The starting design is a 93-residue helical minibinder set against an HD domain-containing protein from Bacillota. Its third helix lies across target helices and loops, flanked by its second helix and a late loop.

Target: MSRLEKVREYVNDVLRRVPDPDFRVCGYSHLYGVSLMCVLIANKRGENVELLAIAGMLHDIYTFSAMDSKGHARKGAVMAREILTSMGIFSEDEIEMICGAIHNHGDKGGKHSPFDEVLIDADVLHHCFYDPEAGVFDREKERFEALKKEFGLI

Starting binder: MDEELRRRILRVLRALAADPEGLRERARAVVRREGRRLGFSPYQIVMAQLDLQDFVEDFIEAGPGDSEEVERILRRAASNPYLRRLFEHVEDV

Folding the sequences together gives this model.
């Protein structure tokens, strides 16, 4: 079983225990969706596909498990580090890369490493594509326009 | 931000803050009821629930004397695309 599939099994177990059924559905949709957007973007940019798929799966695990978004990027990075460390199948460098991307993913206005930018952009794409007729957060508009150009959608 | 939207946001935040018992559950209930009436998807409802919880808790922490922080909260609430629609049309808290 791949490292990505082991992470998926862990995430599925966490989400099954979330008491609110809407949070369970949205947790599965958002975490898997951002993970797939990470794969798409990482392949296009030549970034590490496996680590970014894993980062996508874990990036909001705190938010959905706690039903709480206050400080979610920092708390999410802490939770992800605990999970990845307990699995015992990742190097310290790999854990730092994944957790760093998660820690930075709420900062849509900043510029980060190419690795971190993949997760930030994947999160923006999932927000914008999930409900394509809904509005776009002001802080995500610039990134979304750039992403549409990069992928030839405009 | 127009004054009517500002008053609506304040009305919701004050109503929820008046009784901190079960605050998160009550905030989520308001969003679920009003969001369903407005045709929000389950995703929009969950995202709005998370954000409203945060805004009410920040509002309580700011207290009546921190008018600058209150204005910051109101601007953040007004810029949230899911909650803005809810606030513009809210009928009951």
């Amino acid at each position: 079983m791949s490292r990505l599939e082991k992470v998926r099994e862990y995430v599925n177990d966490v989400l099954r225990r979330v008491p609110d059924p809407d949070f369970r559905v949205c947790g599965y949709s958002h975490l898997y969706g951002v993970s797939l957007m990470c794969v798409l973007i990482a392949n296009k940019r030549g970034e590490n596909v496996e680590l970014l798929a894993i980062a996508g799966m874990l990036h909001d695990i705190y938010t959905f498990s706690a039903m709480d978004s206050k400080g979610h990027a920092r708390k999410g990075a802490v939770m992800a580090r605990e999970i990845l460390t307990s699995m015992g199948i990742f190097s310290e460098d790999e854990i730092e890369m994944i957790c760093g991307a998660i820690h930075n993913h709420g900062d849509k206005g900043g510029k980060h490493s190419p690795f971190d930018e993949v997760l930030i952009d994947a999160d923006v794409l999932h927000h914008c594509f999930y409900d394509p007729e809904a509005g776009v957060f002001d802080r995500e508009k610039e990134r979304f326009e750039a992403l549409k150009k990069e992928f030839g959608l405009i | 931000m127009d004054e009517e939207l500002r008053r609506r946001i304040l009305r919701v935040l004050r109503a929820l803050a008046a009784d901190p018992e079960g605050l998160r559950e009550r905030a989520r209930a308001v969003v679920r009821r009003e969001g369903r009436r407005l045709g929000f998807s389950p995703y929009q409802i969950v995202m709005a629930q998370l954000d409203l919880q945060d805004f009410v808790e920040d509002f309580i922490e700011a207290g009546p004397g921190d008018s600058e922080e209150v204005e910051r909260i109101l601007r953040r609430a007004a810029s949230n695309p899911y909650l803005r629609r809810l606030f513009e049309h809210v009928e009951d808290v």

All structures and binding effects here are computed, and none has been measured. Each design mutates the best design so far and is compared with it.

## Design 1

The binder takes histidine in place of Ser41, serine in place of Asp54 and methionine in place of Tyr82. On the target, Ser41 grazes Tyr130 and Asp131, Asp54 hydrogen-bonds to Ser69 and meets Lys70 near Asp68, and Tyr82 rests on Ala134 and Phe137. Is this a gain or a loss for binding?

A large predicted loss. His41 settles against Tyr130, but Ser54 and Met82 only brush the target. Those thinner contacts may be responsible, though no mutation is isolated.

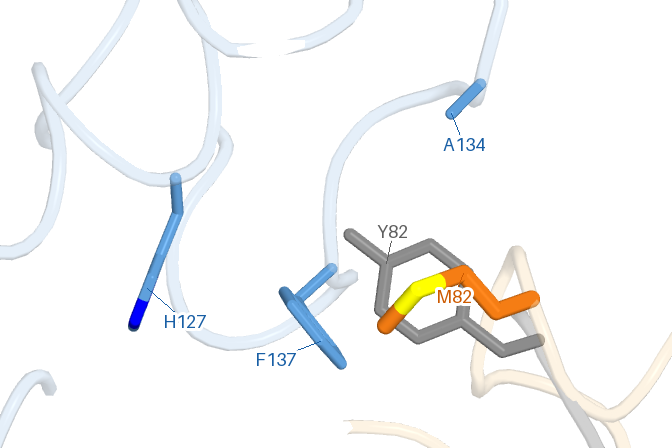
Methionine in place of Tyr82 near target His127, Ala134 and Phe137, with the old side chain gray, the new one orange and target residues blue. The close-ups each come from a single predicted structure, whose polar contacts are dashed; the text counts only contacts that most of the models share.

## Design 2

Isoleucine comes in place of Arg28, alanine in place of Gln44 and leucine in place of Ser79. Arg28 lies against target Phe23, Gln44 meets target Asp131, and Ser79 skims target Asp138. What does this do to the interaction?

It is predicted to loosen. Leu79 reaches Asp138, but Ile28 has no lasting contact and Ala44 scarcely meets Asp131. Shortening two long polar side chains may cost more than leucine adds.

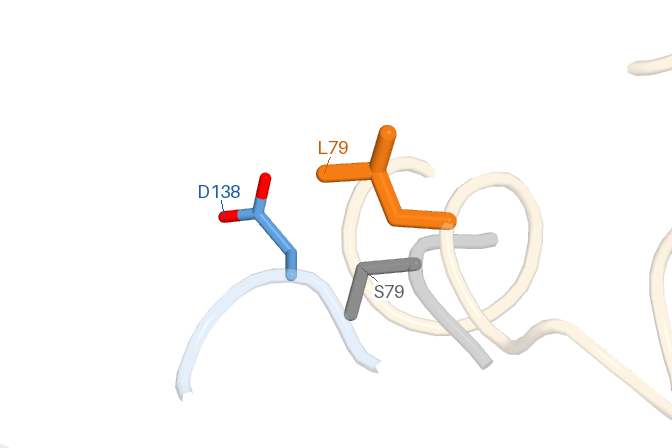
Leucine in place of Ser79, with target Asp138.

## Design 3

Helix 3 receives asparagine in place of Asp51, which grazes target Ser69 and Phe137, and proline in place of Asp58, which salt-bridges target Lys70. Does recognition improve?

No, predicted recognition is about the same. Asn51 leans on Phe137, and Pro58 leaves the interface. Binder Glu57 takes over Lys70 from Asp58 and Glu61, suggesting that these acids can cover for one another.

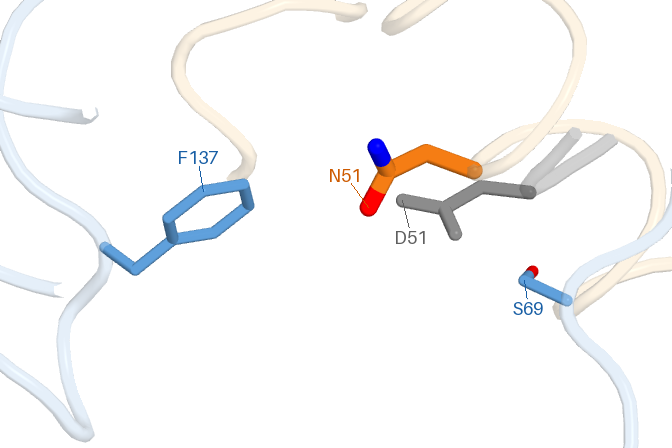
Asparagine in place of Asp51, with target Ser69 and Phe137.

## Design 4

Helix 4 carries glutamate in place of Ser79, which only skims target Asp138. Is there reason to worry about binding?

No, it is predicted to strengthen, making this the best design so far. Glu79 rests against Asp138 despite their like charges, so charge pairing does not explain the gain. Changes elsewhere may help: binder Met47 reaches target His127 and Phe137, and binder Asp54 hydrogen-bonds to the backbone of target Lys70.

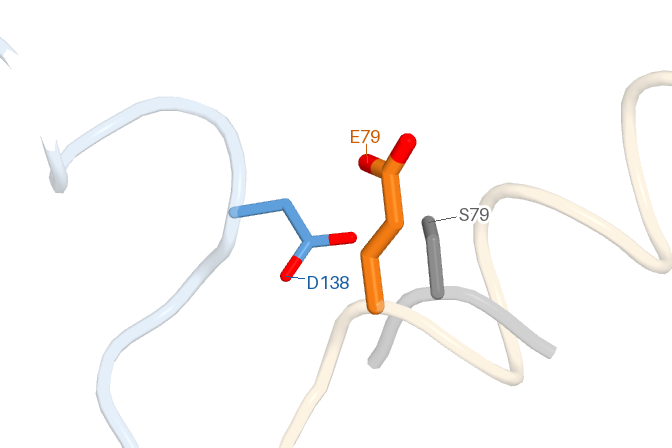
Glutamate in place of Ser79, with target Asp138.

## Design 5

With Glu79 carried forward, helix 2 takes methionine in place of Leu23, which has no regular target contact. Does binding gain or lose?

It loses, by prediction. Met23 also stays clear of the target, so direct contacts offer no explanation. An indirect shift is possible, since binder Arg28 and Met47 both give up contacts.

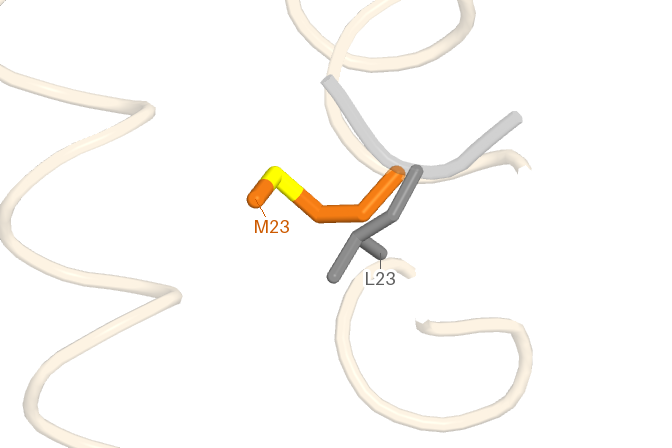
Methionine in place of Leu23, with no target residue close enough to draw.

## Design 6

Helix 3 has arginine in place of Gln44, which now hydrogen-bonds to target Asp131. What happens to the interaction?

Nothing notable; it is expected to hold. Arg44 lies against target Ala134 instead, apparently an even trade. Elsewhere, binder Arg24 loses its salt bridge to target Asp68, while binder Arg28 gains one to target Asp20.

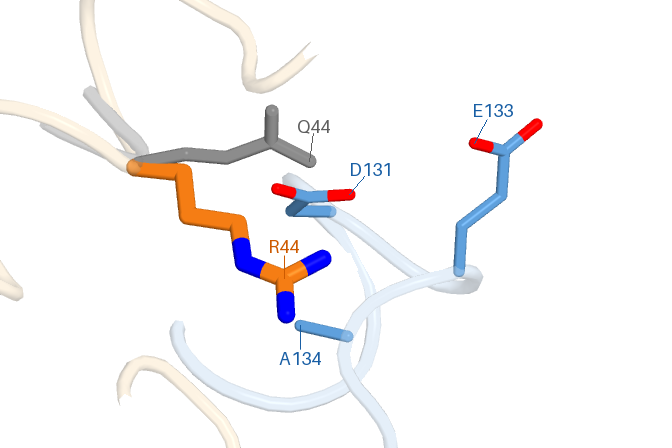
Arginine in place of Gln44, with target Asp131, Glu133 and Ala134.

## Design 7

Helix 2 gets lysine in place of Arg24, which salt-bridges target Asp68. Is the target better recognized?

No, modelled recognition worsens. Lys24 keeps the positive charge but hydrogen-bonds to the backbone of target Ala66 instead. Design 6 loses the same salt bridge harmlessly, so the cost probably depends on the surrounding interface.

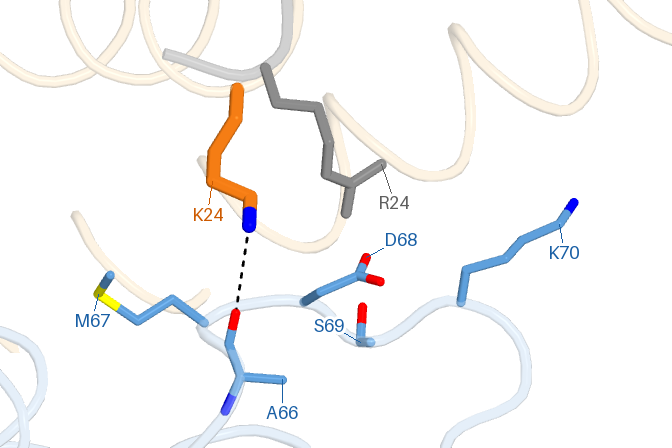
Lysine in place of Arg24, with target Ala66 through Lys70.

## Design 8

This design puts proline in place of Arg28, serine in place of Arg36 and lysine in place of Ser41. On the target, Arg28 meets Phe23, Arg36 salt-bridges Asp22, and Ser41 brushes Tyr130. Might binding suffer?

Yes, it is predicted to worsen. None of the new residues keeps a dependable contact. Losing two arginines beside an acidic patch could matter, as could proline straining helix 2.

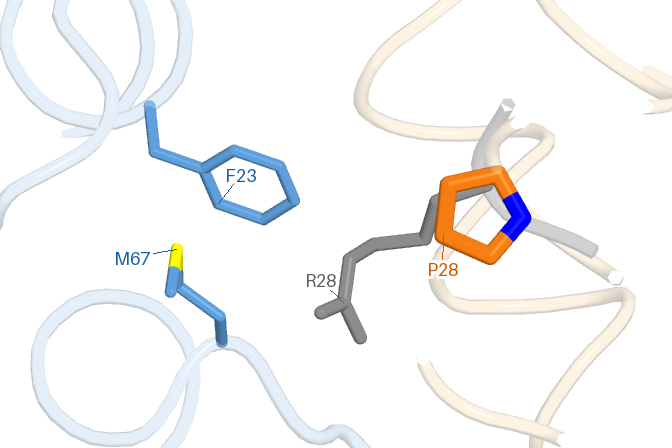
Proline in place of Arg28, with target Phe23 and Met67.

## Design 9

Helix 3 bears tyrosine in place of Ile45, which lightly touches target Asp22. Would you call this a gain or a loss?

Seemingly neither; the prediction is a wash. Tyr45 touches Asp22 just as lightly, suggesting that extra bulk at this edge finds little to grip.

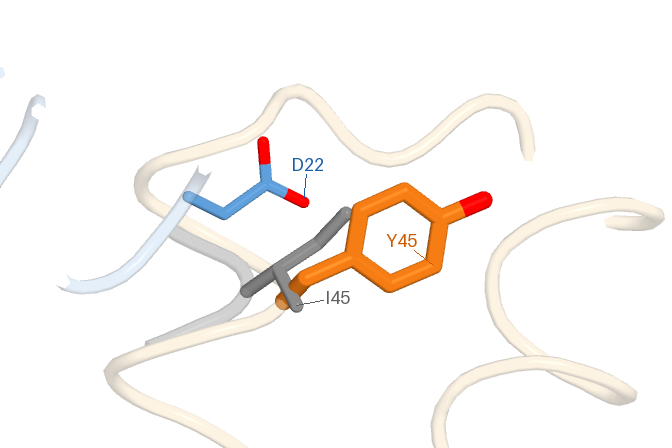
Tyrosine in place of Ile45, with target Asp22.

## Design 10

Helix 3 takes proline in place of Met47 and asparagine in place of Leu50. Met47 contacts target His127 and Phe137. Leu50 nestles among target Phe23, Thr63, Asp68 and Ser69, with a backbone hydrogen bond to Ser69. How does the interaction respond?

It is predicted to loosen greatly, and the binder cannot be placed reliably enough to read contacts. Proline may distort the central helix, and polar asparagine probably fits leucine's niche poorly.

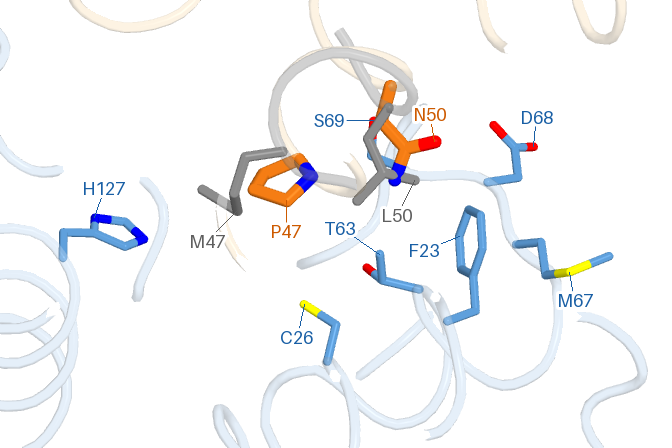
Asparagine in place of Leu50 and proline in place of Met47, with target residues including Phe23, Thr63, Ser69 and His127.

## Design 11

Valine stands in place of Tyr43, which lies against target Cys26, His126 and Tyr130, and serine in place of Leu50, which fills the niche beside target Phe23. Does this confer better recognition?

No, predicted recognition falls sharply. Val43 keeps Cys26 and Tyr130 but misses His126, while Ser50 merely grazes target Ser69. Both smaller side chains probably leave gaps, though their effects cannot be separated.

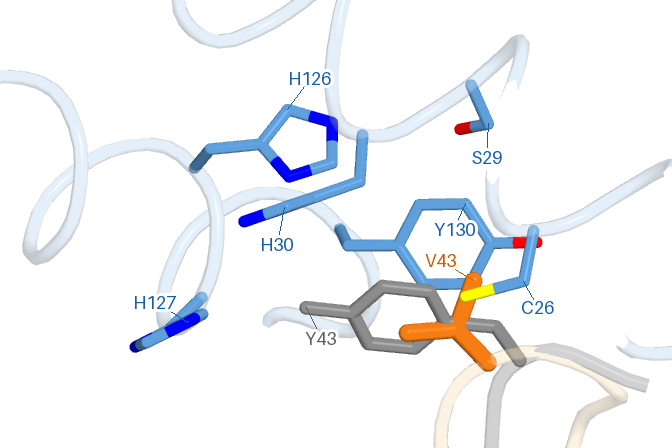
Valine in place of Tyr43, with target residues including Cys26, His126 and Tyr130.

## Design 12

Helix 2 has threonine in place of Arg32, which salt-bridges target Asp20. Should this be a concern?

Yes, binding is expected to weaken. Short, uncharged Thr32 makes no consistent contact. Binder Arg28 picks up Asp20 but leaves target Phe23, so one arginine apparently cannot do the work of both.

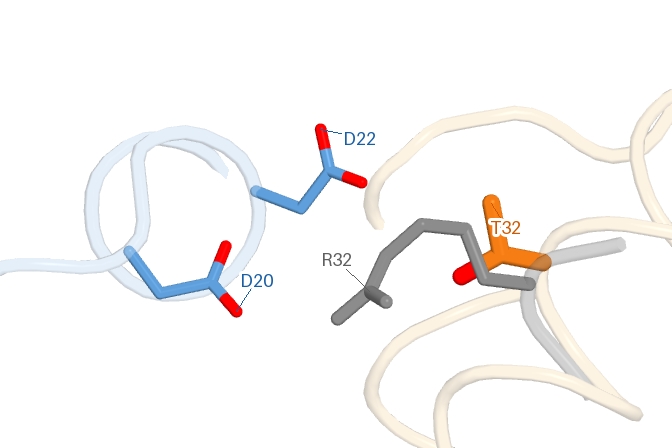
Threonine in place of Arg32, with target Asp20 and Asp22.

## Design 13

This design combines lysine in place of Arg24, arginine in place of Gln44 and arginine in place of Tyr82. The old residues respectively salt-bridge target Asp68, hydrogen-bond to target Asp131 and rest on target Ala134. Is the combination a gain or a loss?

A predicted gain, and it becomes the best design so far. Lys24 bonds to the target's Ala66 backbone, Arg44 meets Ala134, and Arg82 lies against target Phe137, where arginine's flat, charged end may suit the ring. Separately, Lys24 fares worse and Arg44 makes little difference, so the benefit may come from Arg82 or from the mutations acting together.

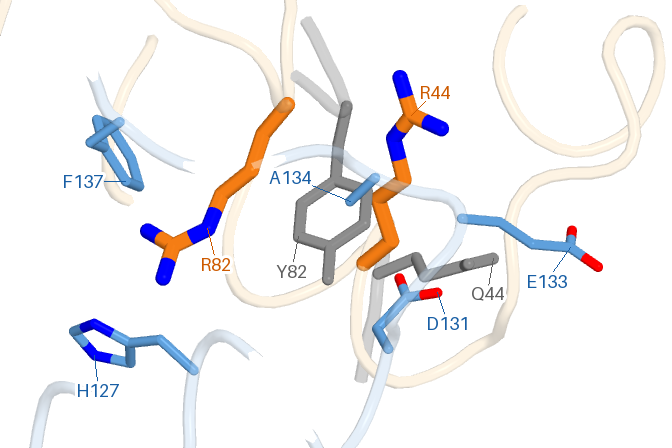
Arginine in place of both Tyr82 and Gln44, with target residues including Asp131, Ala134 and Phe137.

## Design 14

Those three mutations stay, joined by tyrosine in place of Phe40, a loop residue off the interface, and glutamate in place of Asp54, which now only brushes target Ser69 and Lys70. What becomes of the interaction?

It is predicted to tighten, and both mutations carry forward. Tyr40 stays off the target, while Glu54 hydrogen-bonds to Ser69 and rests on Lys70. Binder Lys24 now salt-bridges target Asp68, and binder Arg28 returns to target Phe23. Glutamate's extra reach is a plausible cause, though Tyr40 could act indirectly.

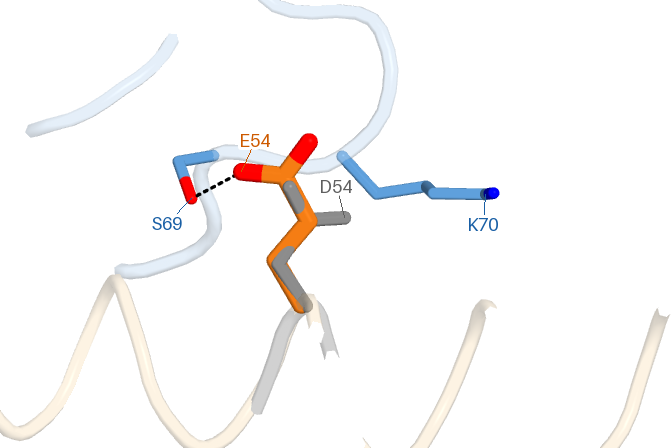
Glutamate in place of Asp54, with target Ser69 and Lys70.

## Design 15

Helix 3 takes arginine in place of Glu57, which meets target Lys70 near the like-charged Asp68, and asparagine in place of Glu61, which salt-bridges Lys70. Does recognition improve?

No, computed recognition worsens. Arg57 pairs with Asp68, but binder Lys24 loses that partner and Asn61 falls out of contact. Removing two acids near Lys70 may outweigh a salt bridge that merely changes hands.

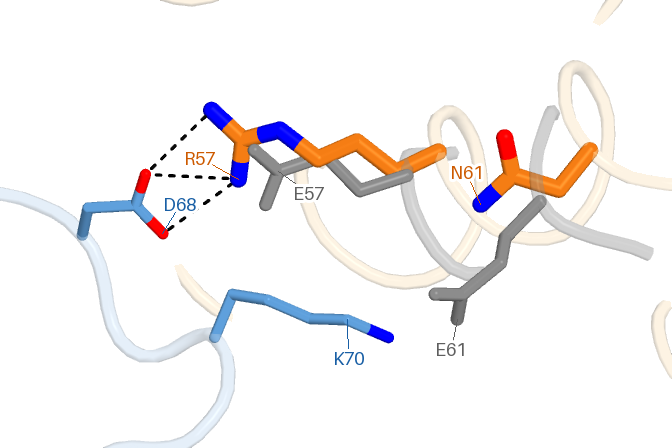
Arginine in place of Glu57 and asparagine in place of Glu61, with target Asp68 and Lys70.

## What the target favors

Design 14 is the best overall, with far better predicted binding than the start and a confidently modelled interface. It carries Lys24, Tyr40, Arg44, Glu54, Glu79 and Arg82.

Final binder: MDEELRRRILRVLRALAADPEGLKERARAVVRREGRRLGYSPYRIVMAQLDLQEFVEDFIEAGPGDSEEVERILRRAAENPRLRRLFEHVEDV

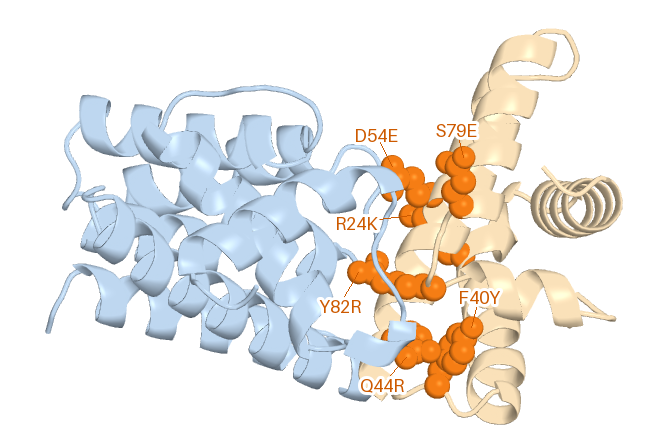
The final complex, with the target pale blue, the binder pale orange and side chains that differ from the start as orange spheres.

The predictions favor an intact helix 3 with substantial hydrophobic side chains: Tyr43 against target Cys26, His126 and Tyr130, and Val46, Met47 and Leu50 around target Phe23 and Cys26. Around this core, they favor long basic residues at binder positions 24, 28 and 32, facing target Asp68, Phe23 and Asp20, and acids at 54, 57 and 61 near target Lys70. Glu79 helps despite neighboring target Asp138, while Arg44 by target Asp131 and Arg82 on target Phe137 are supported as part of a combination.

They argue against small or polar replacements in the core, proline in the middle of helix 3, shortening the helix 2 arginines and stripping several acids from around Lys70. Even conservative mutations, such as methionine in place of Leu23 or lysine alone in place of Arg24, can weaken predicted binding.